# Antibody substitutions against a putative DNA-binding protein from Hyphomicrobiales

A glutamate near the end of a helix stood out on the target, a putative DNA-binding protein from Hyphomicrobiales. The starting antibody Fv met it with an arginine and a valine from CDR-H2, while CDR-H3 lay against the neighbouring helical surface and VL covered the loop leading into the same helix.

Target sequence: MQTINWNKAAIRKVSVRLDGHATSFSLEQPFLDILKTMAQNRKIAFARLVAQIDESRPAHINLSSALRLAVLESLTKHIASPAVNH

Starting Fv: VH: QVQLVQSGAEVKKPGASVKVSCKASGYTFTGPPMHWVRQAPGQGLEWMGRIVINRDYIKYAPRLQDRVTMTRDTSTSTVYMELSSLRSEDTAVYYCARGNDIFSGDPNTFRYWGQGTTVTVSS VL: DVVMTQSPLSLPVTLGQPASISCKSSQSLQDEDGYNNLNWFQQRPGQSPRRLIYKASNRSSGVPDRFSGSGSGTDFTLKISRVEAEDVGVYYCMQDLETPYTFGQGTRLEIK

Structure prediction before any mutation:
Amino acid sequence: MQTINWNKAAIRKVSVRLDGHATSFSLEQPFLDILKTMAQNRKIAFARLVAQIDESRPAHINLSSALRLAVLESLTKHIASPAVNH
Amino acid sequence: QVQLVQSGAEVKKPGASVKVSCKASGYTFTGPPMHWVRQAPGQGLEWMGRIVINRDYIKYAPRLQDRVTMTRDTSTSTVYMELSSLRSEDTAVYYCARGNDIFSGDPNTFRYWGQGTTVTVSS
Amino acid sequence: DVVMTQSPLSLPVTLGQPASISCKSSQSLQDEDGYNNLNWFQQRPGQSPRRLIYKASNRSSGVPDRFSGSGSGTDFTLKISRVEAEDVGVYYCMQDLETPYTFGQGTRLEIK
């Protein structure tokens, strides 16, 4: 029987630094793990990916929500990603 | 097709201001930031700054920060760069260039460039 | 600011022969995850710059495989395995590790 690992529900506070500016957010570890994989697939630093999502989000959407949505979008559209030429 | 179409050439006097436009199409305008880069005649390239479209956040090159202003109009998918207190050394071709789009699979900035806008500052 | 230095500044090449352009940075371009934040651009006469290489060694879509990038840290190289007439133009390296982003002085490639 497949079960959810509820121990992964713990929130992790994370800080990243880019261009001398620190940005903090809180996420569950499974979301962090997928974000790190997304950064690796795009060949960019984790801090760079977070900054890109932070920059693209509308002002009324907080960063943690934007990051979760980015993860969800990646999983629903790109779970078995085709070869990316970029 | 991603396109960045800039406004036409400008001739200005020293001390005036110039405002160059860059109209974007073929992608979600509010996603990636827009950068501005200039090139003086016979010279290399100089990054001027970037504007984040969805948030009012702009990073200017320190050398220009006192004279450059970047704005956008989401209703027309257009970014503007205004340079004030023009000098002869501001004579250059001004380019807009798109930043990365996290959803397009293009991880890196400067893949798409406008055609350039020539600004001539002459006395 | 990160200073980017290219050599040579002028590069006459015989058609069909290889070409090599060096780019050196005043500090390491390697980020905390080990990626090198170095790009190469081509500017043909009268045209906008075109990105050739990103992250030191990755070819942009539509760029011929005769172009390759290599290097890490502070030393980078762009190679063209066999120069064609359409390769005439100026080549720039650029760092995007930190703002302000900075370009090399350019290397003018010409056919002998």
């Amino acid at each position: 029987m497949q079960t959810i690992n509820w121990n992964k529900a713990a929130i992790r506070k994370v800080s990243v630094r880019l261009d001398g500016h620190a940005t903090s957010f809180s996420l569950e570890q499974p979301f962090l793990d997928i974000l790190k994989t997304m950064a690796q697939n795009r060949k960019i630093a984790f801090a760079r990916l977070v900054a890109q999502i932070d920059e693209s989000r509308p002002a009324h959407i907080n960063l943690s929500s934007a990051l979760r949505l980015a993860v969800l979008e990646s999983l629903t559209k790109h779970i078995a990603s085709p070869a990316v030429n970029h | 097709q991603v396109q960045l179409v800039q406004s036409g050439a400008e001739v200005k006097k020293p001390g005036a201001s110039v405002k160059v436009s860059c109209k974007a199409s073929g992608y979600t305008f509010t996603g990636p930031p827009m950068h501005w880069v200039r090139q003086a005649p016979g010279q290399g390239l100089e990054w001027m700054g970037r504007i984040v479209i969805n948030r009012d956040y702009i990073k200017y090159a320190p050398r220009l920060q006192d004279r450059v202003t970047m704005t956008r109009d989401t209703s027309t998918s257009t970014v503007y760069m205004e340079l004030s207190s023009l000098r002869s050394e501001d004579t250059a071709v001004y380019y807009c260039a798109r930043g990365n789009d996290i959803f397009s699979g293009d991880p890196n900035t400067f893949r798409y460039w406008g055609q350039g806008t020539t600004v001539t500052v002459s006395s | 600011d990160v200073v980017m230095t290219q050599s040579p500044l002028s590069l006459p090449v015989t058609l069909g022969q290889p070409a090599s352009i060096s780019c050196k940075s005043s500090q390491s371009l390697q980020d905390e995850d080990g990626y090198n934040n170095l790009n190469w651009f081509q500017q043909r006469p009268g045209q906008s710059p075109r990105r050739l290489i990103y992250k030191a060694s990755n070819r942009s879509s539509g760029v011929p495989d005769r172009f390759s990038g290599s290097g890490s840290g502070t030393d980078f190289t762009l190679k063209i395995s066999r120069v064609e007439a359409e390769d005439v133009g100026v080549y720039y390296c650029m760092q995007d590790l930190e703002t302000p982003y900075t370009f090399g002085q350019g290397t003018r490639l010409e056919i002998k």

All structures and binding outcomes here are computer predictions, and none was measured. Residues are numbered sequentially along each chain, with antibody positions marked VH or VL. Each variant was made from, and compared with, the best design so far, called the template.

## 1. VL Y35N

With VL Y35N, in CDR-L1, computed binding went down sharply. The tyrosine had rested against target loop residues K43, I44 and A45, and the asparagine variant could not be placed reliably. A small polar amide probably could not replace the broad face of a ring.

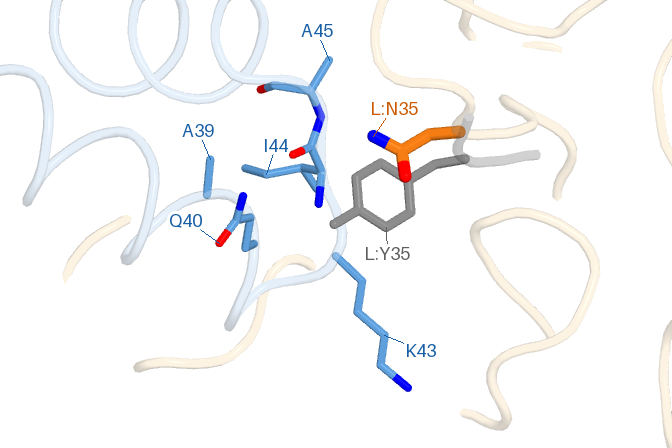
VL Y35N is shown with target A39, Q40, K43, I44 and A45, with the old side chain gray, the new one orange and the target residues blue. These views use one predicted model apiece and draw its polar contacts as dashes; only those that persist from model to model count as bonds in the text.

## 2. VH P33N

The CDR-H1 substitution VH P33N scored below the template. The proline had only grazed target E55, and the variant gave no dependable pose. So slight a contact explains little, though the rigid proline may have helped shape the loop.

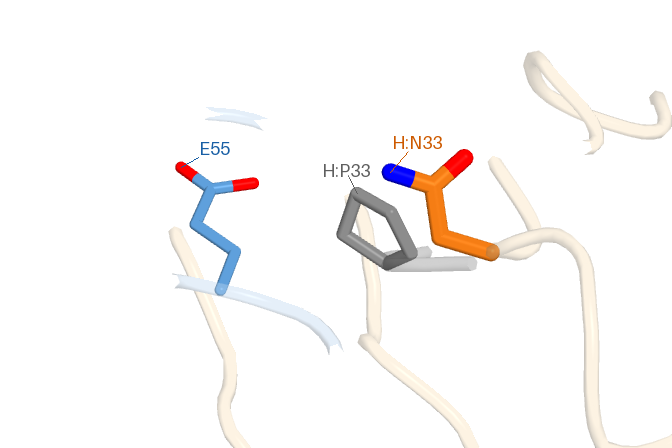
VH P33N is shown beside target E55.

## 3. VL D33M

VL D33M, in CDR-L1, was predicted to weaken binding. The aspartate had packed against target A45 and hydrogen-bonded to the backbone of target F46, at the start of a helix. Exposed backbone amides at such sites suit a carboxylate far better than a methionine. That is a plausible cause, although the new pose was too uncertain to inspect.

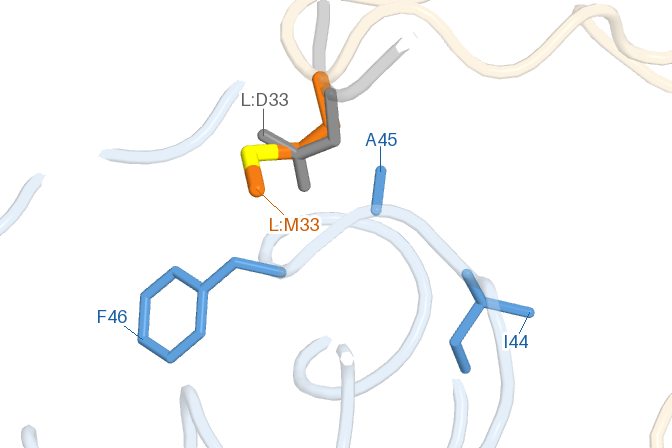
VL D33M is shown with target I44, A45 and F46.

## 4. VH T30N

VH T30N, in CDR-H1, left computed binding essentially unchanged and was not kept. The threonine had brushed target S56, whereas the asparagine found no lasting contact. Elsewhere, VH P33 settled against target E55 and VH P107 against target I44, without net benefit.

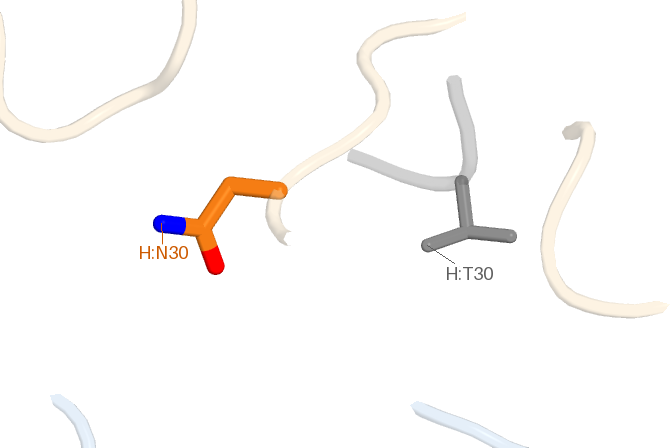
VH T30N is shown with the old binder laid onto the new pose and no target residue near enough to draw.

## 5. VL T99K

In CDR-L3, VL T99K scored level with the template, which stayed in place. A backbone hydrogen bond to target D19 gave way to a salt bridge with the same residue, and VL N58 gained packing against target K43. The charge pair may have only repaid the lost bond and the cost of ordering a lysine.

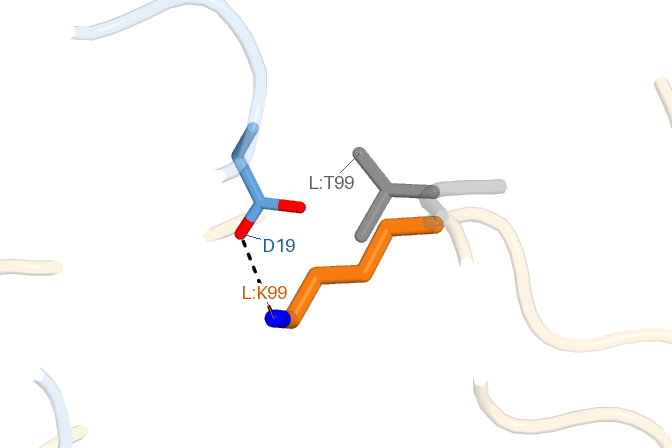
VL T99K is shown beside target D19.

## 6. VL Y35F

Computed binding held steady with VL Y35F, and the template kept its tyrosine. Phenylalanine covered target K43, I44 and A45 just as tyrosine had. Set beside the asparagine result, this suggested that the ring did the work and the hydroxyl was dispensable.

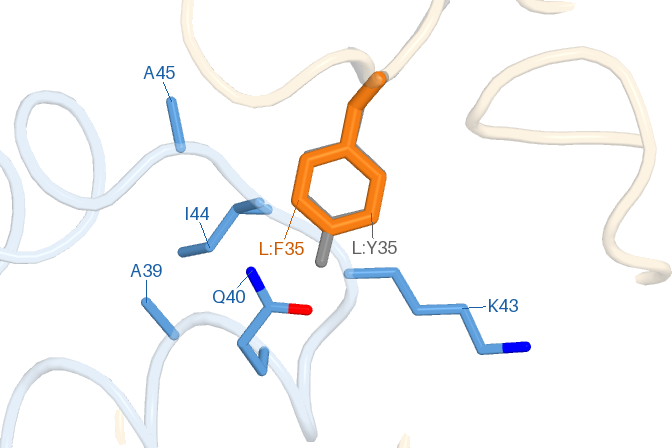
VL Y35F is shown with target A39, Q40, K43, I44 and A45.

## 7. VH G99P

The modelled interface improved with VH G99P, and this variant became the template. Neither glycine nor proline, at the base of CDR-H3, made persistent contact with the target. Further away, VH P107 gained packing against target I44, and VL N58 against target K43.

Each of those contacts had appeared earlier in a neutral variant, so neither alone explains the gain. Proline restricts a backbone that glycine leaves free, and it may have held CDR-H3 in a suitable shape.

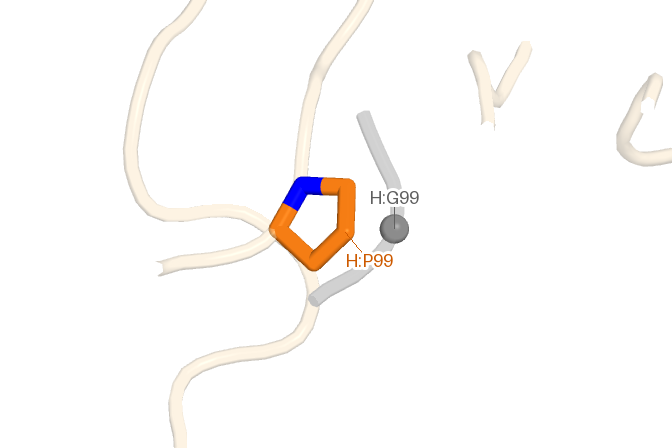
VH G99P is shown with no target residue close enough to draw.

## 8. VH I53P

VH I53P, in CDR-H2, scored below the new template. Neither side chain engaged the target, but the adjacent VH N54 lost its packing against target R57 and P58, and VH S104 lost a backbone hydrogen bond to target R42. Here proline probably imposed a backbone geometry that moved the contacting residues out of position.

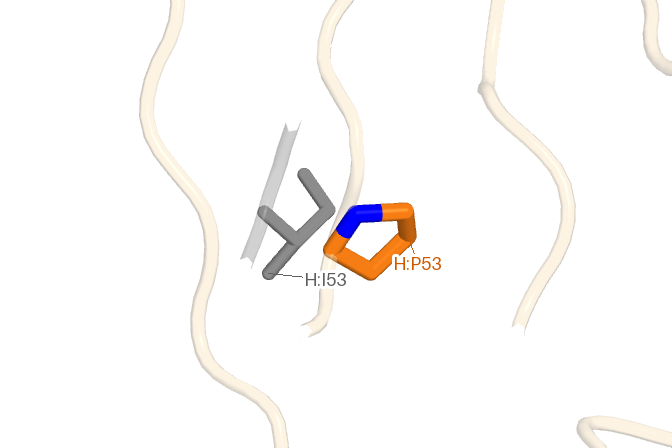
VH I53P is shown with no target residue within drawing range.

## 9. VH T30N

Made on the template carrying VH G99P, VH T30N sent computed binding down. As before, a glancing contact with target S56 disappeared and the asparagine made no stable replacement. The contacts do not explain why a previously neutral substitution now carried a cost, but its effect may have depended on the background.

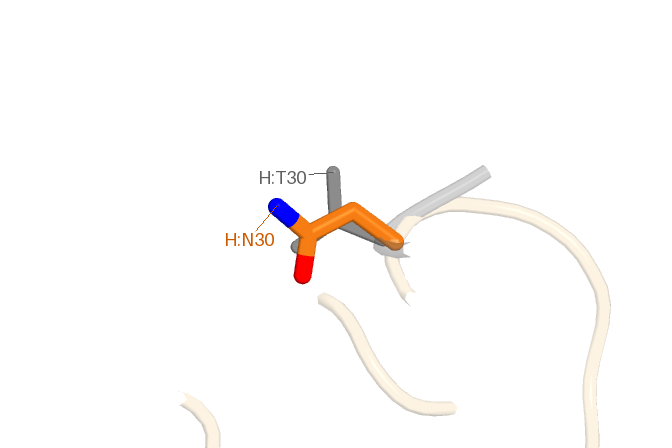
VH T30N is shown with no target residue near enough to include.

## 10. VL N58Y

VL N58Y, in CDR-L2, made no appreciable difference to predicted binding and was not carried forward. Asparagine and tyrosine both lay against target K43, so the larger ring apparently found nothing further to use.

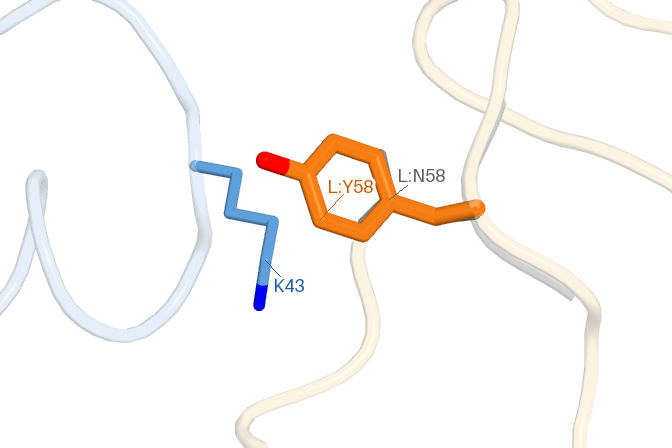
VL N58Y is shown beside target K43.

## 11. VL T99S

The VL T99S variant scored alongside the template and did not replace it. Serine kept the backbone hydrogen bond to target D19 and added a side-chain bond. However, the threonine's packing against that aspartate was lost, as was that of VL Y35 against target A45. With threonine, lysine and serine all comparable, this position appeared tolerant.

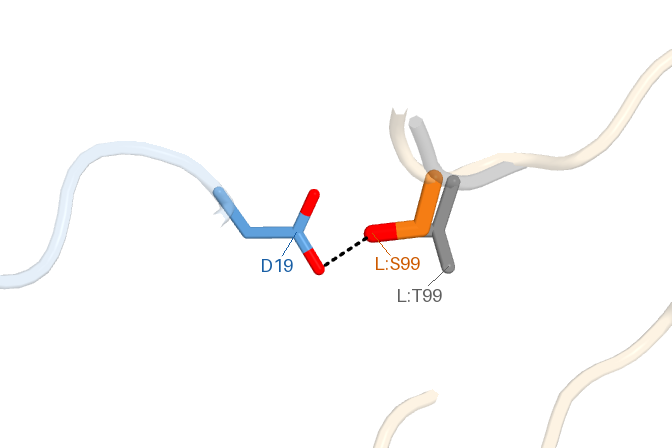
VL T99S is shown beside target D19.

## 12. VH R55G

The modelled interface deteriorated severely with VH R55G, in CDR-H2. The arginine had formed a salt bridge with target D54, hydrogen-bonded to its backbone, and lain along target R57 and A59. Without it, no convincing pose emerged. Those interactions seem to have outweighed any repulsion from the nearby positive charge of target R57, and glycine could supply none of them.

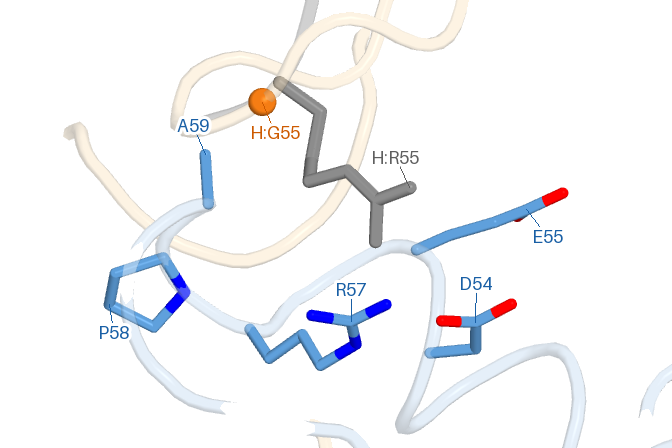
VH R55G is shown with target D54, E55, R57, P58 and A59.

## 13. VH R55Y

VH R55Y was also predicted to weaken binding greatly, and again the complex could not be modelled with confidence. Tyrosine offers bulk and a hydrogen-bonding group, but no positive charge to pair with target D54. Together, the glycine and tyrosine variants pointed to a need for arginine's charge and reach.

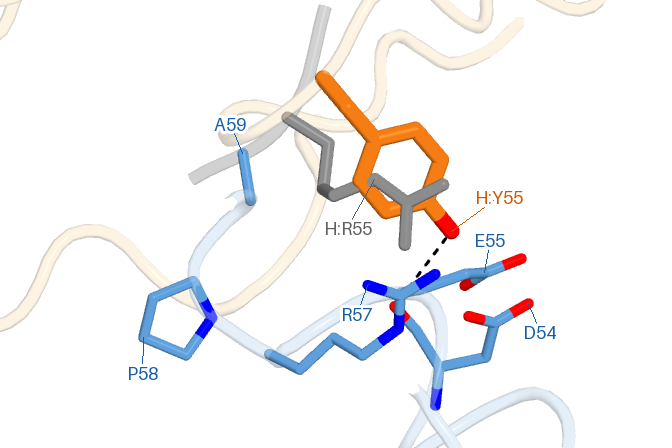
VH R55Y is shown with target D54, E55, R57, P58 and A59.

## 14. VL N37W

VL N37W, in CDR-L1, scored far below the template. Asparagine had scarcely reached target R48, whereas tryptophan pressed against target I44 and R48. VL K55 exchanged its packing against target I44 for a hydrogen bond to the backbone of target K43, and VL N58 lost its packing against that lysine. VH R50 gained packing against target E55.

The bulky indole probably crowded the fit between VL and the target loop, at a cost that the new contacts could not recover.

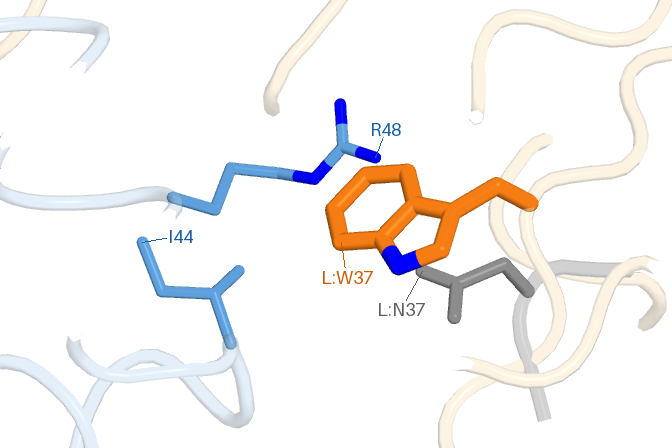
VL N37W is shown with target I44 and R48.

## 15. VH V52A

Computed binding went up with VH V52A, in CDR-H2, and this variant became the template. Valine had packed against target E55. Alanine hardly reached it, but VH R50, R55 and Y57 all gained packing there.

Trimming the branched side chain may have let these neighbours close around the glutamate, giving it surroundings better suited to a negative charge. The gain came even though VH N54 lost its packing against target R57, and VH I102 lost both its backbone hydrogen bond to target R42 and its packing against target Q52.

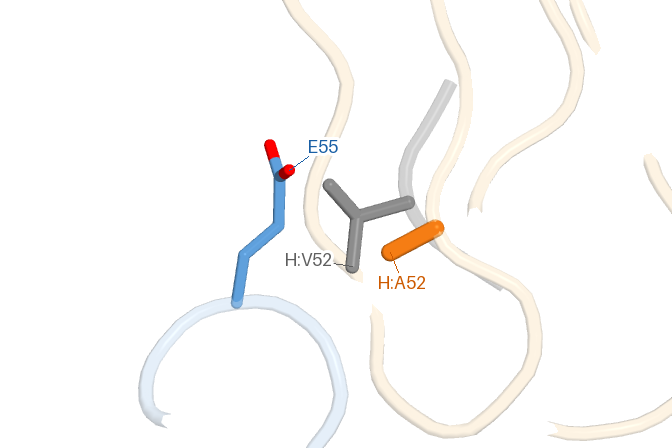
VH V52A is shown beside target E55.

## The final design and what the target favors

The best design combined VH G99P and VH V52A. It scored far above the starting Fv, and its interface was predicted with moderate confidence.

Final Fv: VH: QVQLVQSGAEVKKPGASVKVSCKASGYTFTGPPMHWVRQAPGQGLEWMGRIAINRDYIKYAPRLQDRVTMTRDTSTSTVYMELSSLRSEDTAVYYCARPNDIFSGDPNTFRYWGQGTTVTVSS VL: DVVMTQSPLSLPVTLGQPASISCKSSQSLQDEDGYNNLNWFQQRPGQSPRRLIYKASNRSSGVPDRFSGSGSGTDFTLKISRVEAEDVGVYYCMQDLETPYTFGQGTRLEIK

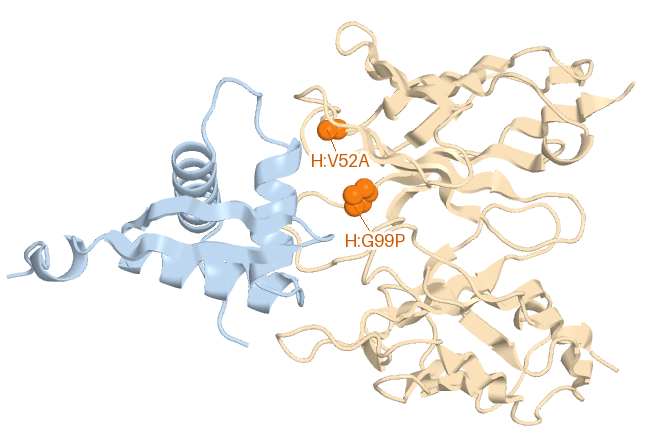
The whole final complex is shown with the target pale blue, the binder pale orange and the side chains changed by VH V52A and VH G99P as orange spheres.

The predictions favored positive charge facing the acidic end of the target helix, with VH R55 paired to target D54 and VH R50 to target E55. They also favored a small side chain at VH 52, apparently to leave room for the arginines and VH Y57.

In CDR-H3, proline was preferred to glycine at VH 99. VH I102 lay against target L49 and I53, and VH F103 against target M38, A70, E73, S74 and K77. The backbones of VH N100, D101, S104 and D106 hydrogen-bonded to target R42. These contacting residues, like VH R50 and Y57, were never substituted, so their importance is inferred from the structure alone.

On the VL side, the predictions favored an aromatic ring at VL 35 over target K43 to A45, and an aspartate at VL 33 beside the backbone of target F46. VL 58 and VL 99 tolerated the substitutions tried, without gain. The computed results argued against replacing VH R55, removing the ring at VL 35, or introducing tryptophan at VL 37, methionine at VL 33, proline at VH 53 or asparagine at VH 33. Once VH G99P was present, they also disfavored asparagine at VH 30.